Side-chain swaps in a nanobody against a putative dUTPase

The target was a putative deoxyuridine 5'-triphosphate nucleotidohydrolase from the DPANN group.

Target sequence: MSVKNGNFVAGCIAQDINKDIQTQPCGFDLTLKEIYEITGAGTIGFLNKNLPEYKKIFDSNEAVQIFLKKGTYKIIFNEIVKIPKNCIGLVFPRSTLLRMGCEIHTAVWDAGYVGRGEALLNVFNEHGIYMEKNTRICQMILQEADNPLKTYNGNYQYSNM

Starting nanobody, numbered sequentially rather than by an antibody scheme: EVQLLESGGGEVQPGGSLRLSCAASGFTFRFLAMSWYRQAPGKQREWVSTIYVSGSTEYAESVKGRFTISRDNAKNTLYLQMSSLRAEDTAVYYCAKGYMKDGVVYAGKGDIDYWGQGTLVTVKP

Backbone model:
């Protein structure tokens, strides 16, 4: 099992901002499209869930920069990702974002998932952070999976498209 | 009162260079993205370049590699260095100001809330 090179990952991506800049040796950078505040409680159970409410506070198609206070936000990426049926996706923050006292976190991107993904952004820096439209915020890698039991057909398939 | 006062326009030979300046006052210059637009005779006003609060820059394809936008936050001044000028660069050049609302900076064409008076650049045929 192997981690795929950046050209392979780039081949699984649509609606990127700049393919040359976003392609990394063994991954592909994902870019900021939208930011949401989380405005309510959610409920999660073994079988059932109710997502909290969200308020959009930034859209790269409408504005050029936002100042974010310390807090927790939902991010939507520009990129539409098609995870191959024999791979999973993993996402890590850019090191620059970590150096600014922030982190990005996603769930595992299951084999066969197609969609415009989401992430949790934590701003731990008490002084906040300025974020530009379409900035590169994290890197996706693809890892080969040894015979996945089934491909993704969950609630978020084709989400945010 | 918001003021944007362009200067530095003039007549130049093809291949020549000019530096435009825009003196800004009446708002906190360093917190906003600033842009240059231009309007050739008989044409619509078109975007040329934007400089963001971070210092990041974007350019229209027609000027990329020939024009350089910059800013001096201490002097509240926006600049456009133009080189390798061509006849099709003949236009009135406008300094343009976006705005900020709730910590979000807006600087798209529909978000320009103030325009300067313009400075004419003429590139001889």
């Amino acid at each position: 099992m192997s981690v795929k090179n950046g050209n392979f990952v780039a081949g699984c991506i649509a609606q990127d901002i700049n393919k040359d800049i976003q392609t990394q040796p063994c991954g592909f950078d994902l870019t900021l499209k939208e930011i949401y505040e989380i405005t309510g409680a959610g409920t999660i159970g073994f079988l059932n869930k109710n997502l909290p409410e969200y308020k959009k506070i930034f859209d790269s198609n409408e504005a050029v920069q936002i100042f974010l206070k310390k807090g927790t936000y939902k991010i939507i990426f520009n990129e539409i990702v098609k995870i191959p049926k024999n791979c999973i996706g993993l996402v890590f923050p850019r090191s620059t974002l970590l150096r600014m006292g922030c982190e990005i976190h996603t769930a595992v991107w299951d084999a066969g998932y197609v969609g415009r993904g989401e992430a949790l952004l934590n701003v731990f820096n008490e002084h906040g952070i300025y974020m530009e439209k379409n900035t590169r915020i994290c890197q996706m890698i693809l890892q080969e999976a040894d015979n996945p039991l089934k491909t993704y057909n969950g609630n978020y398939q084709y989400s945010n498209m | 009162e918001v003021q944007l006062l362009e200067s530095g326009g003039g007549e130049v030979q093809p291949g020549g260079s000019l530096r435009l300046s825009c003196a800004a006052s009446g708002f906190t210059f360093r917190f906003l993205a600033m842009s240059w637009y231009r309007q050739a005779p008989g044409k619509q006003r078109e975007w040329v370049s934007t400089i963001y609060v971070s210092g990041s820059t974007e350019y229209a394809e027609s000027v990329k590699g020939r024009f350089t936008i910059s800013r001096d936050n201490a002097k509240n001044t926006l600049y456009l260095q133009m080189s390798s000028l061509r006849a099709e660069d003949t236009a009135v050049y406008y300094c343009a100001k976006g705005y900020m609302k709730d910590g979000v900076v807006y600087a798209g064409k529909g978000d320009i809330d103030y325009w300067g008076q313009g400075t004419l650049v003429t590139v001889k045929p």

All structures and outcomes here were computed predictions, untested by experiment.

Trial 1 made the binder swaps S54R, V104I and V105K, and gave a large predicted loss against the starting baseline. In the binder's CDR3, V104 had rested against target F58 and I66, while V105 had packed against target V64 and Q65 and hydrogen bonded to their backbone. In CDR2, S54 had hydrogen bonded to target E132. The variant could not be placed reliably. Putting a charge in a valine's packing site may have hurt, but the swaps were not separated.

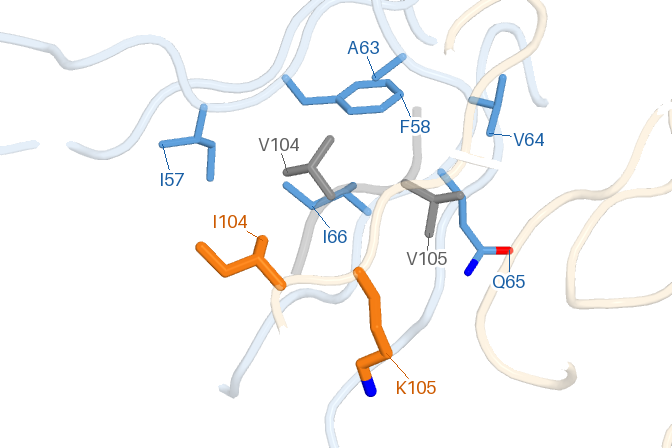
V104I and V105K laid onto the baseline pose near target F58, V64, Q65 and I66, with old side chains gray, new ones orange and target residues blue. In every panel, a dashed line is a polar contact in that particular model; only those that persist from model to model count as bonds in the text.

Trial 2, combining S56K, G103F and V105N, was predicted to bind much more weakly. Binder S56 had hydrogen bonded to target E132, and G103 had paired with the backbone of target F67, extending the pairing made by binder V105. No dependable pose emerged. Asparagine favors a strand shape less than valine does, and phenylalanine needs far more room than glycine, so either could have disturbed that pairing.

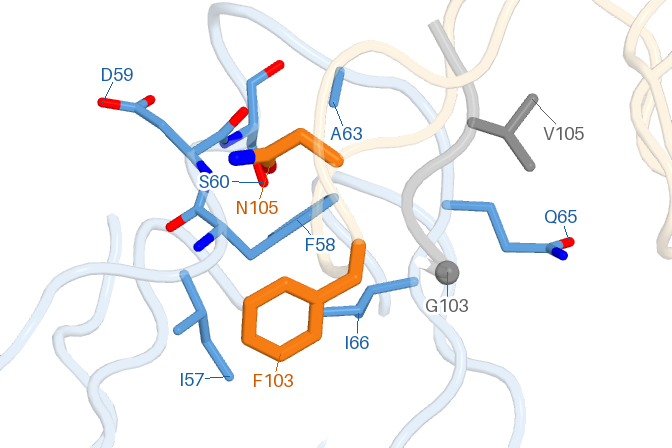
G103F and V105N laid onto the baseline pose near target F58, A63, Q65 and I66.

In trial 3, S54N, E58D and Y106S were far inferior by the score. Binder E58 had formed a salt bridge with target K133, Y106 had lain against target E62 and A63, and S54 had bonded to target E132. The new pose was uncertain, but aspartate's shorter reach and the loss of the tyrosine ring were plausible costs.

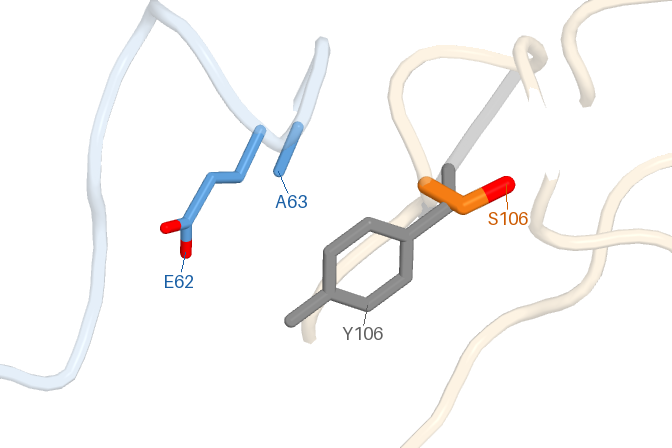
Y106S beside target E62 and A63.

Trial 4 tested I112V alone and brought a predicted loss. This CDR3 residue had made no lasting contact with the target, yet removing one methyl group left the binder without a reliable pose. The contacts did not explain this.

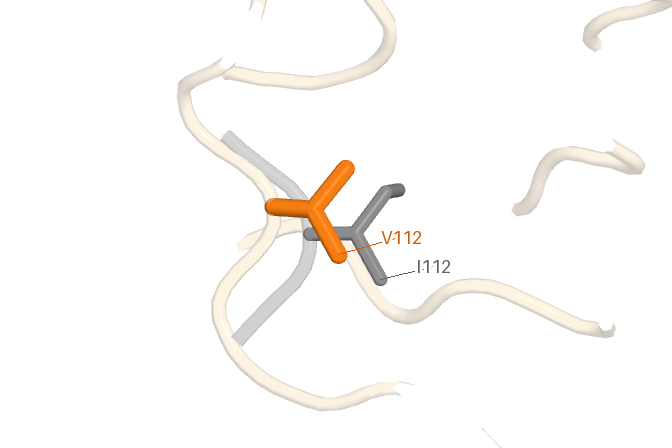
I112V, with no target residue near enough to draw.

Trial 5 introduced A33M, Y52H and S56Y, for a large predicted loss. Binder A33 had grazed target V64, Y52 had covered target V64 and E132, and S56 had bonded to that same glutamate. Enlarging two small residues may have crowded this patch, although the variant's placement was too doubtful to tell. The starting design remained the baseline.

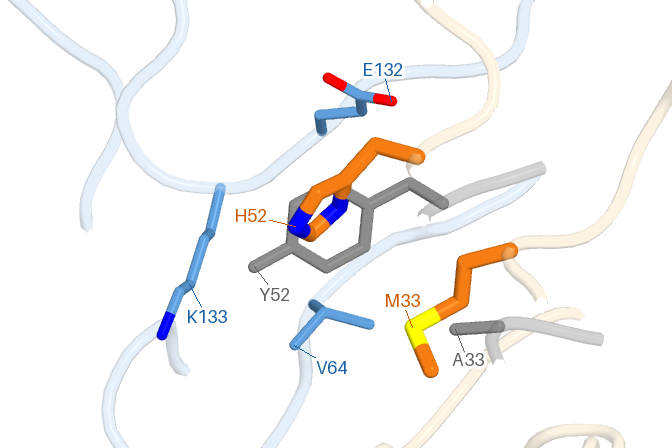
Y52H and A33M near target V64, E132 and K133.

Trial 6, with F31E, V53I and G108K, produced a predicted gain and became the baseline. Binder F31 and G108 had lacked steady contacts. Now E31 made a backbone hydrogen bond to target Q65, and K108 bonded to the backbone of target N61, despite the like charge of target K133 nearby. Where binder V53 had touched only target Q65, the longer I53 also reached target Y130, and both I53 and S54 gained backbone hydrogen bonds to target E132. Any of the three swaps could have contributed.

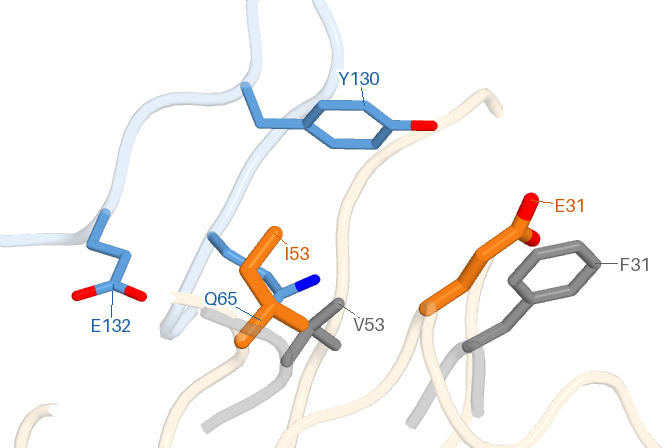
V53I and F31E with target Q65, Y130 and E132.

In trial 7, S54H was predicted to bind more weakly. The binder's serine had held target E132 through two hydrogen bonds, whereas histidine made neither and leaned against target Y130. A small hydroxyl suits a carboxylate partner, and ring packing apparently did not make up for the lost bonds.

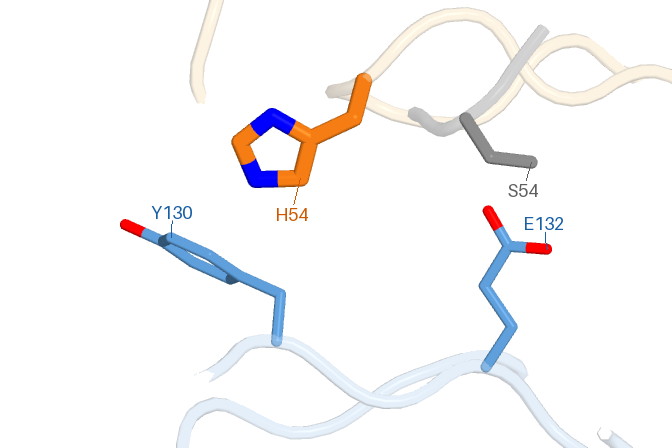
S54H beside target Y130 and E132.

Trial 8 combined L32F, A33P and K108P, and the predicted loss was large. Binder P33 packed against target V64, which alanine had only brushed, but position 32 lost its faint touch on target Q65 and position 108 its bond to target N61. Binder I53 also left target Y130, and A107 left target V64. Proline restricts the backbone and cannot donate a hydrogen bond, so the prolines may have shifted the loops.

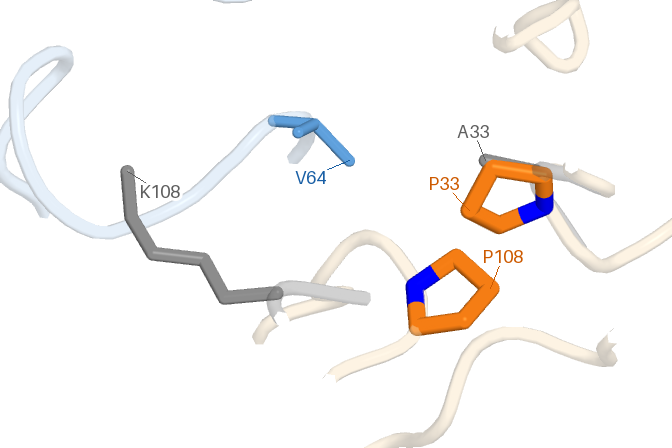
K108P and A33P with target V64, the old binder laid onto the new pose.

Trial 9, made of T28S, I53V and K108G, was inferior by the score. Binder position 28 had no steady contact in either form. The other swaps restored starting residues, giving up position 53's contacts with target Y130 and E132 and the bond to target N61. This suggested that I53, K108 or both had contributed to the earlier gain.

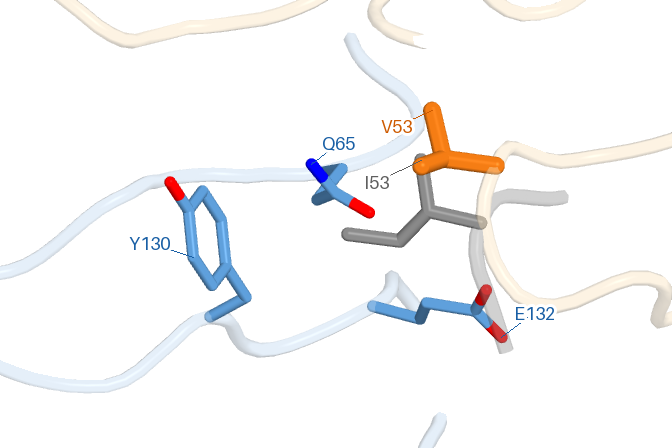
I53V with target Q65, Y130 and E132.

Trial 10 isolated K108A, which was predicted to bind much more weakly. The hydrogen bond to target N61 vanished, as did the packing of binder A107 against target V64. Lysine's long reach seemingly anchored this part of CDR3, outweighing any repulsion from target K133. The contacts did not fully explain why this cost more than the preceding trial, with glycine there.

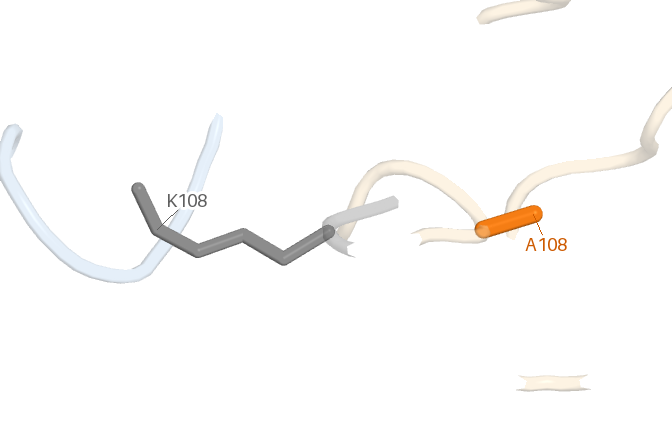
K108A, the old binder laid onto the new pose, with no target residue near enough to draw.

In trial 11, A107L was predicted to bind more tightly and was carried into the baseline. Both residues packed against target V64, but leucine offered more nonpolar surface and probably covered the valine better. Binder A33 also gained a backbone hydrogen bond to target Q65.

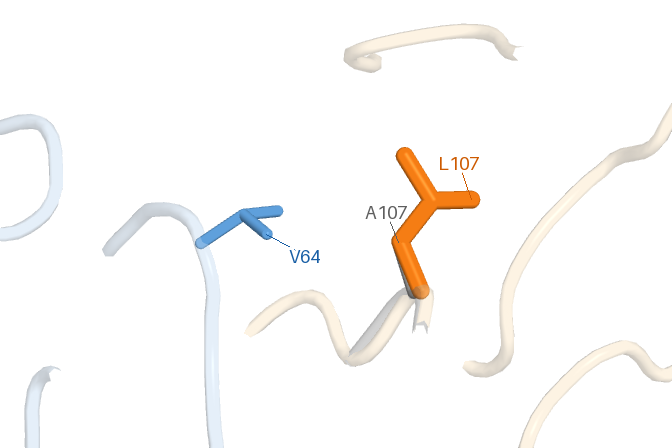
A107L against target V64.

Trial 12 joined Y52H, G103W, V105D and Y106K, and was far inferior by the score. In the baseline, binder Y52 had lain against target V64, E132 and K133, G103 and V105 had paired with the target's backbone, and Y106 had covered target E62 and A63. No trustworthy pose remained. Aspartate, charged and a poor strand former, was one suspect among four.

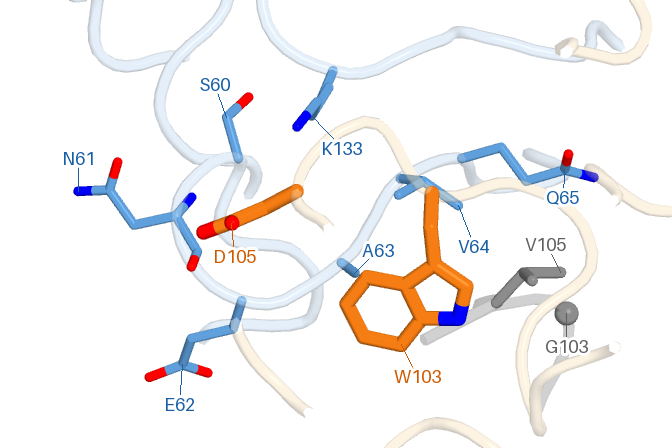
V105D and G103W laid onto the baseline pose near target E62, A63, V64 and Q65.

Trial 13 made Y52F, Y99R, M100L and D113E, which together were superior by the score and entered the baseline. Binder F52 kept tyrosine's contacts with target V64, E132 and K133, suggesting that the hydroxyl was dispensable. The three CDR3 positions had no steady target contact before or after, so the contacts left the gain unexplained.

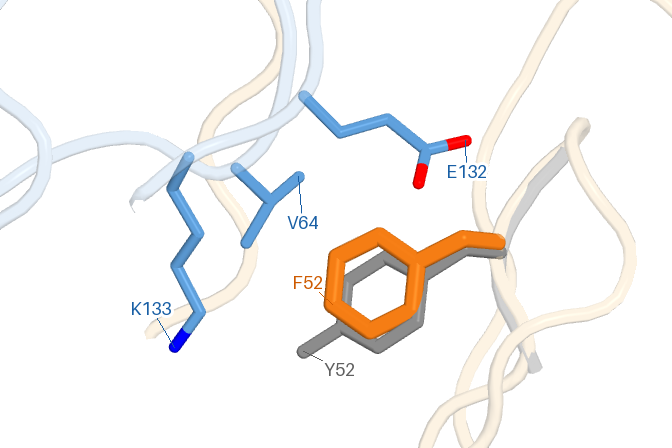
Y52F with target V64, E132 and K133.

In trial 14, A33H, G103M and V105Y gave a large predicted loss. Binder H33 added hydrogen bonds to target V64 and Q65 and packed against them and target E132. Binder M103 added packing against target F67, and Y105 kept valine's contacts. However, binder I53 lost its contact with target Q65 and its backbone bond to target E132. The added bulk may have made local contacts at the price of displacing CDR2.

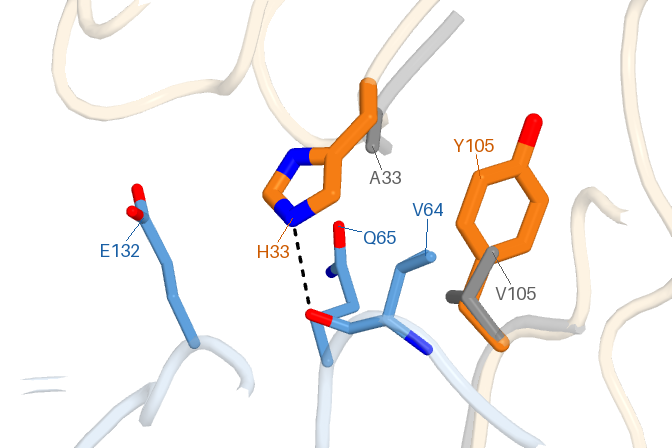
V105Y and A33H with target V64, Q65 and E132.

Trial 15, S54R alone, was predicted to bind much more weakly. Despite its opposite charge, arginine only skimmed target E132, losing both of serine's hydrogen bonds. Binder S56 picked up a bond to that glutamate, but I53 lost its hold on target Q65 and E132. As with histidine, the larger side chain apparently fitted poorly.

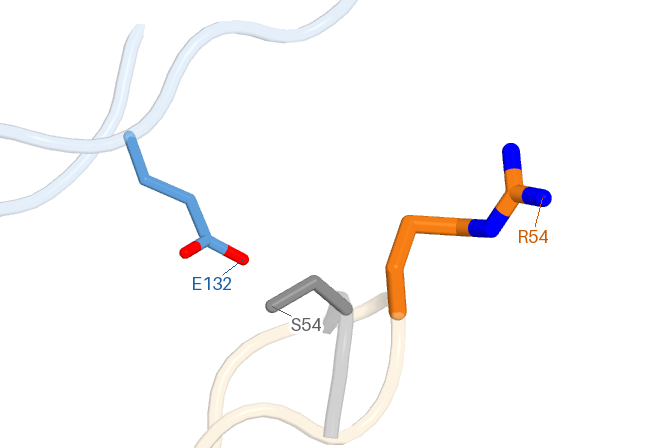
S54R beside target E132.

With G103V, trial 16 showed a predicted loss. Valine kept the backbone bond to target F67 and added packing against target I66 and F67, so the contacts did not account for the result. The loop may have needed a backbone shape that glycine adopts more easily.

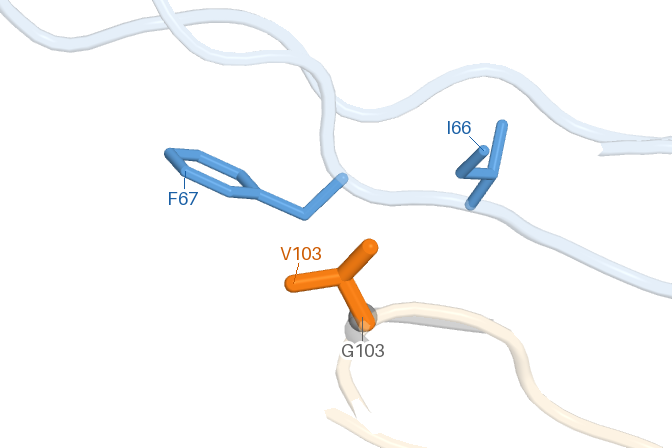
G103V beside target I66 and F67.

Trial 17 tested L107M, which left predicted binding essentially unchanged, and the baseline kept leucine. Methionine lay against target V64 as leucine had, suggesting that either sizeable nonpolar side chain could serve.

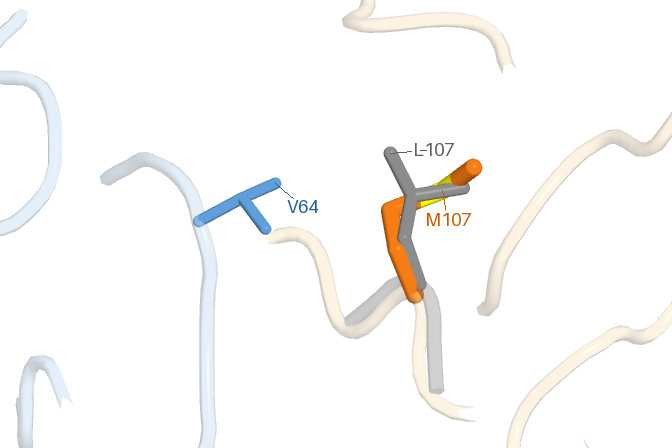
L107M against target V64.

The best design overall came from trial 13 and was far superior to the start by the score. It carried F31E, Y52F, V53I, Y99R, M100L, A107L, G108K and D113E, and its interface was predicted with confidence.

Final sequence: EVQLLESGGGEVQPGGSLRLSCAASGFTFRELAMSWYRQAPGKQREWVSTIFISGSTEYAESVKGRFTISRDNAKNTLYLQMSSLRAEDTAVYYCAKGRLKDGVVYLKKGDIEYWGQGTLVTVKP

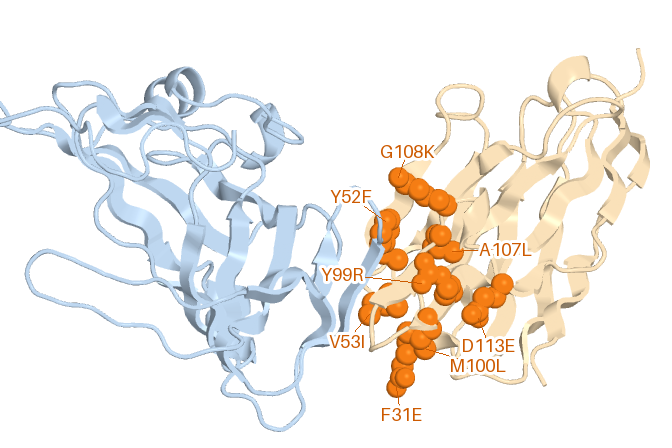
The whole final complex, with the target pale blue, the binder pale orange and side chains that differ from the start as orange spheres.

The predictions favored a binder whose CDR3 paired backbone to backbone with the target strand from V64 to F67, using glycine at 103 and valine at 105, with V104 and Y106 packing alongside. They preferred leucine or methionine at binder position 107 over target V64, and lysine at 108 to reach target N61. In CDR2, they favored an aromatic ring at 52, isoleucine at 53 and a small serine at 54 facing target E132, with E58 retained opposite target K133, though positions 52, 53 and 58, like 104 to 106, were changed only in combinations. Binder E31 and A33 added backbone bonds to target Q65. The predictions disfavored enlarging binder positions 54 or 103 and trimming K108 or I112. Combinations that put bulk or proline at 33, or a polar or charged residue at 105, also fared poorly.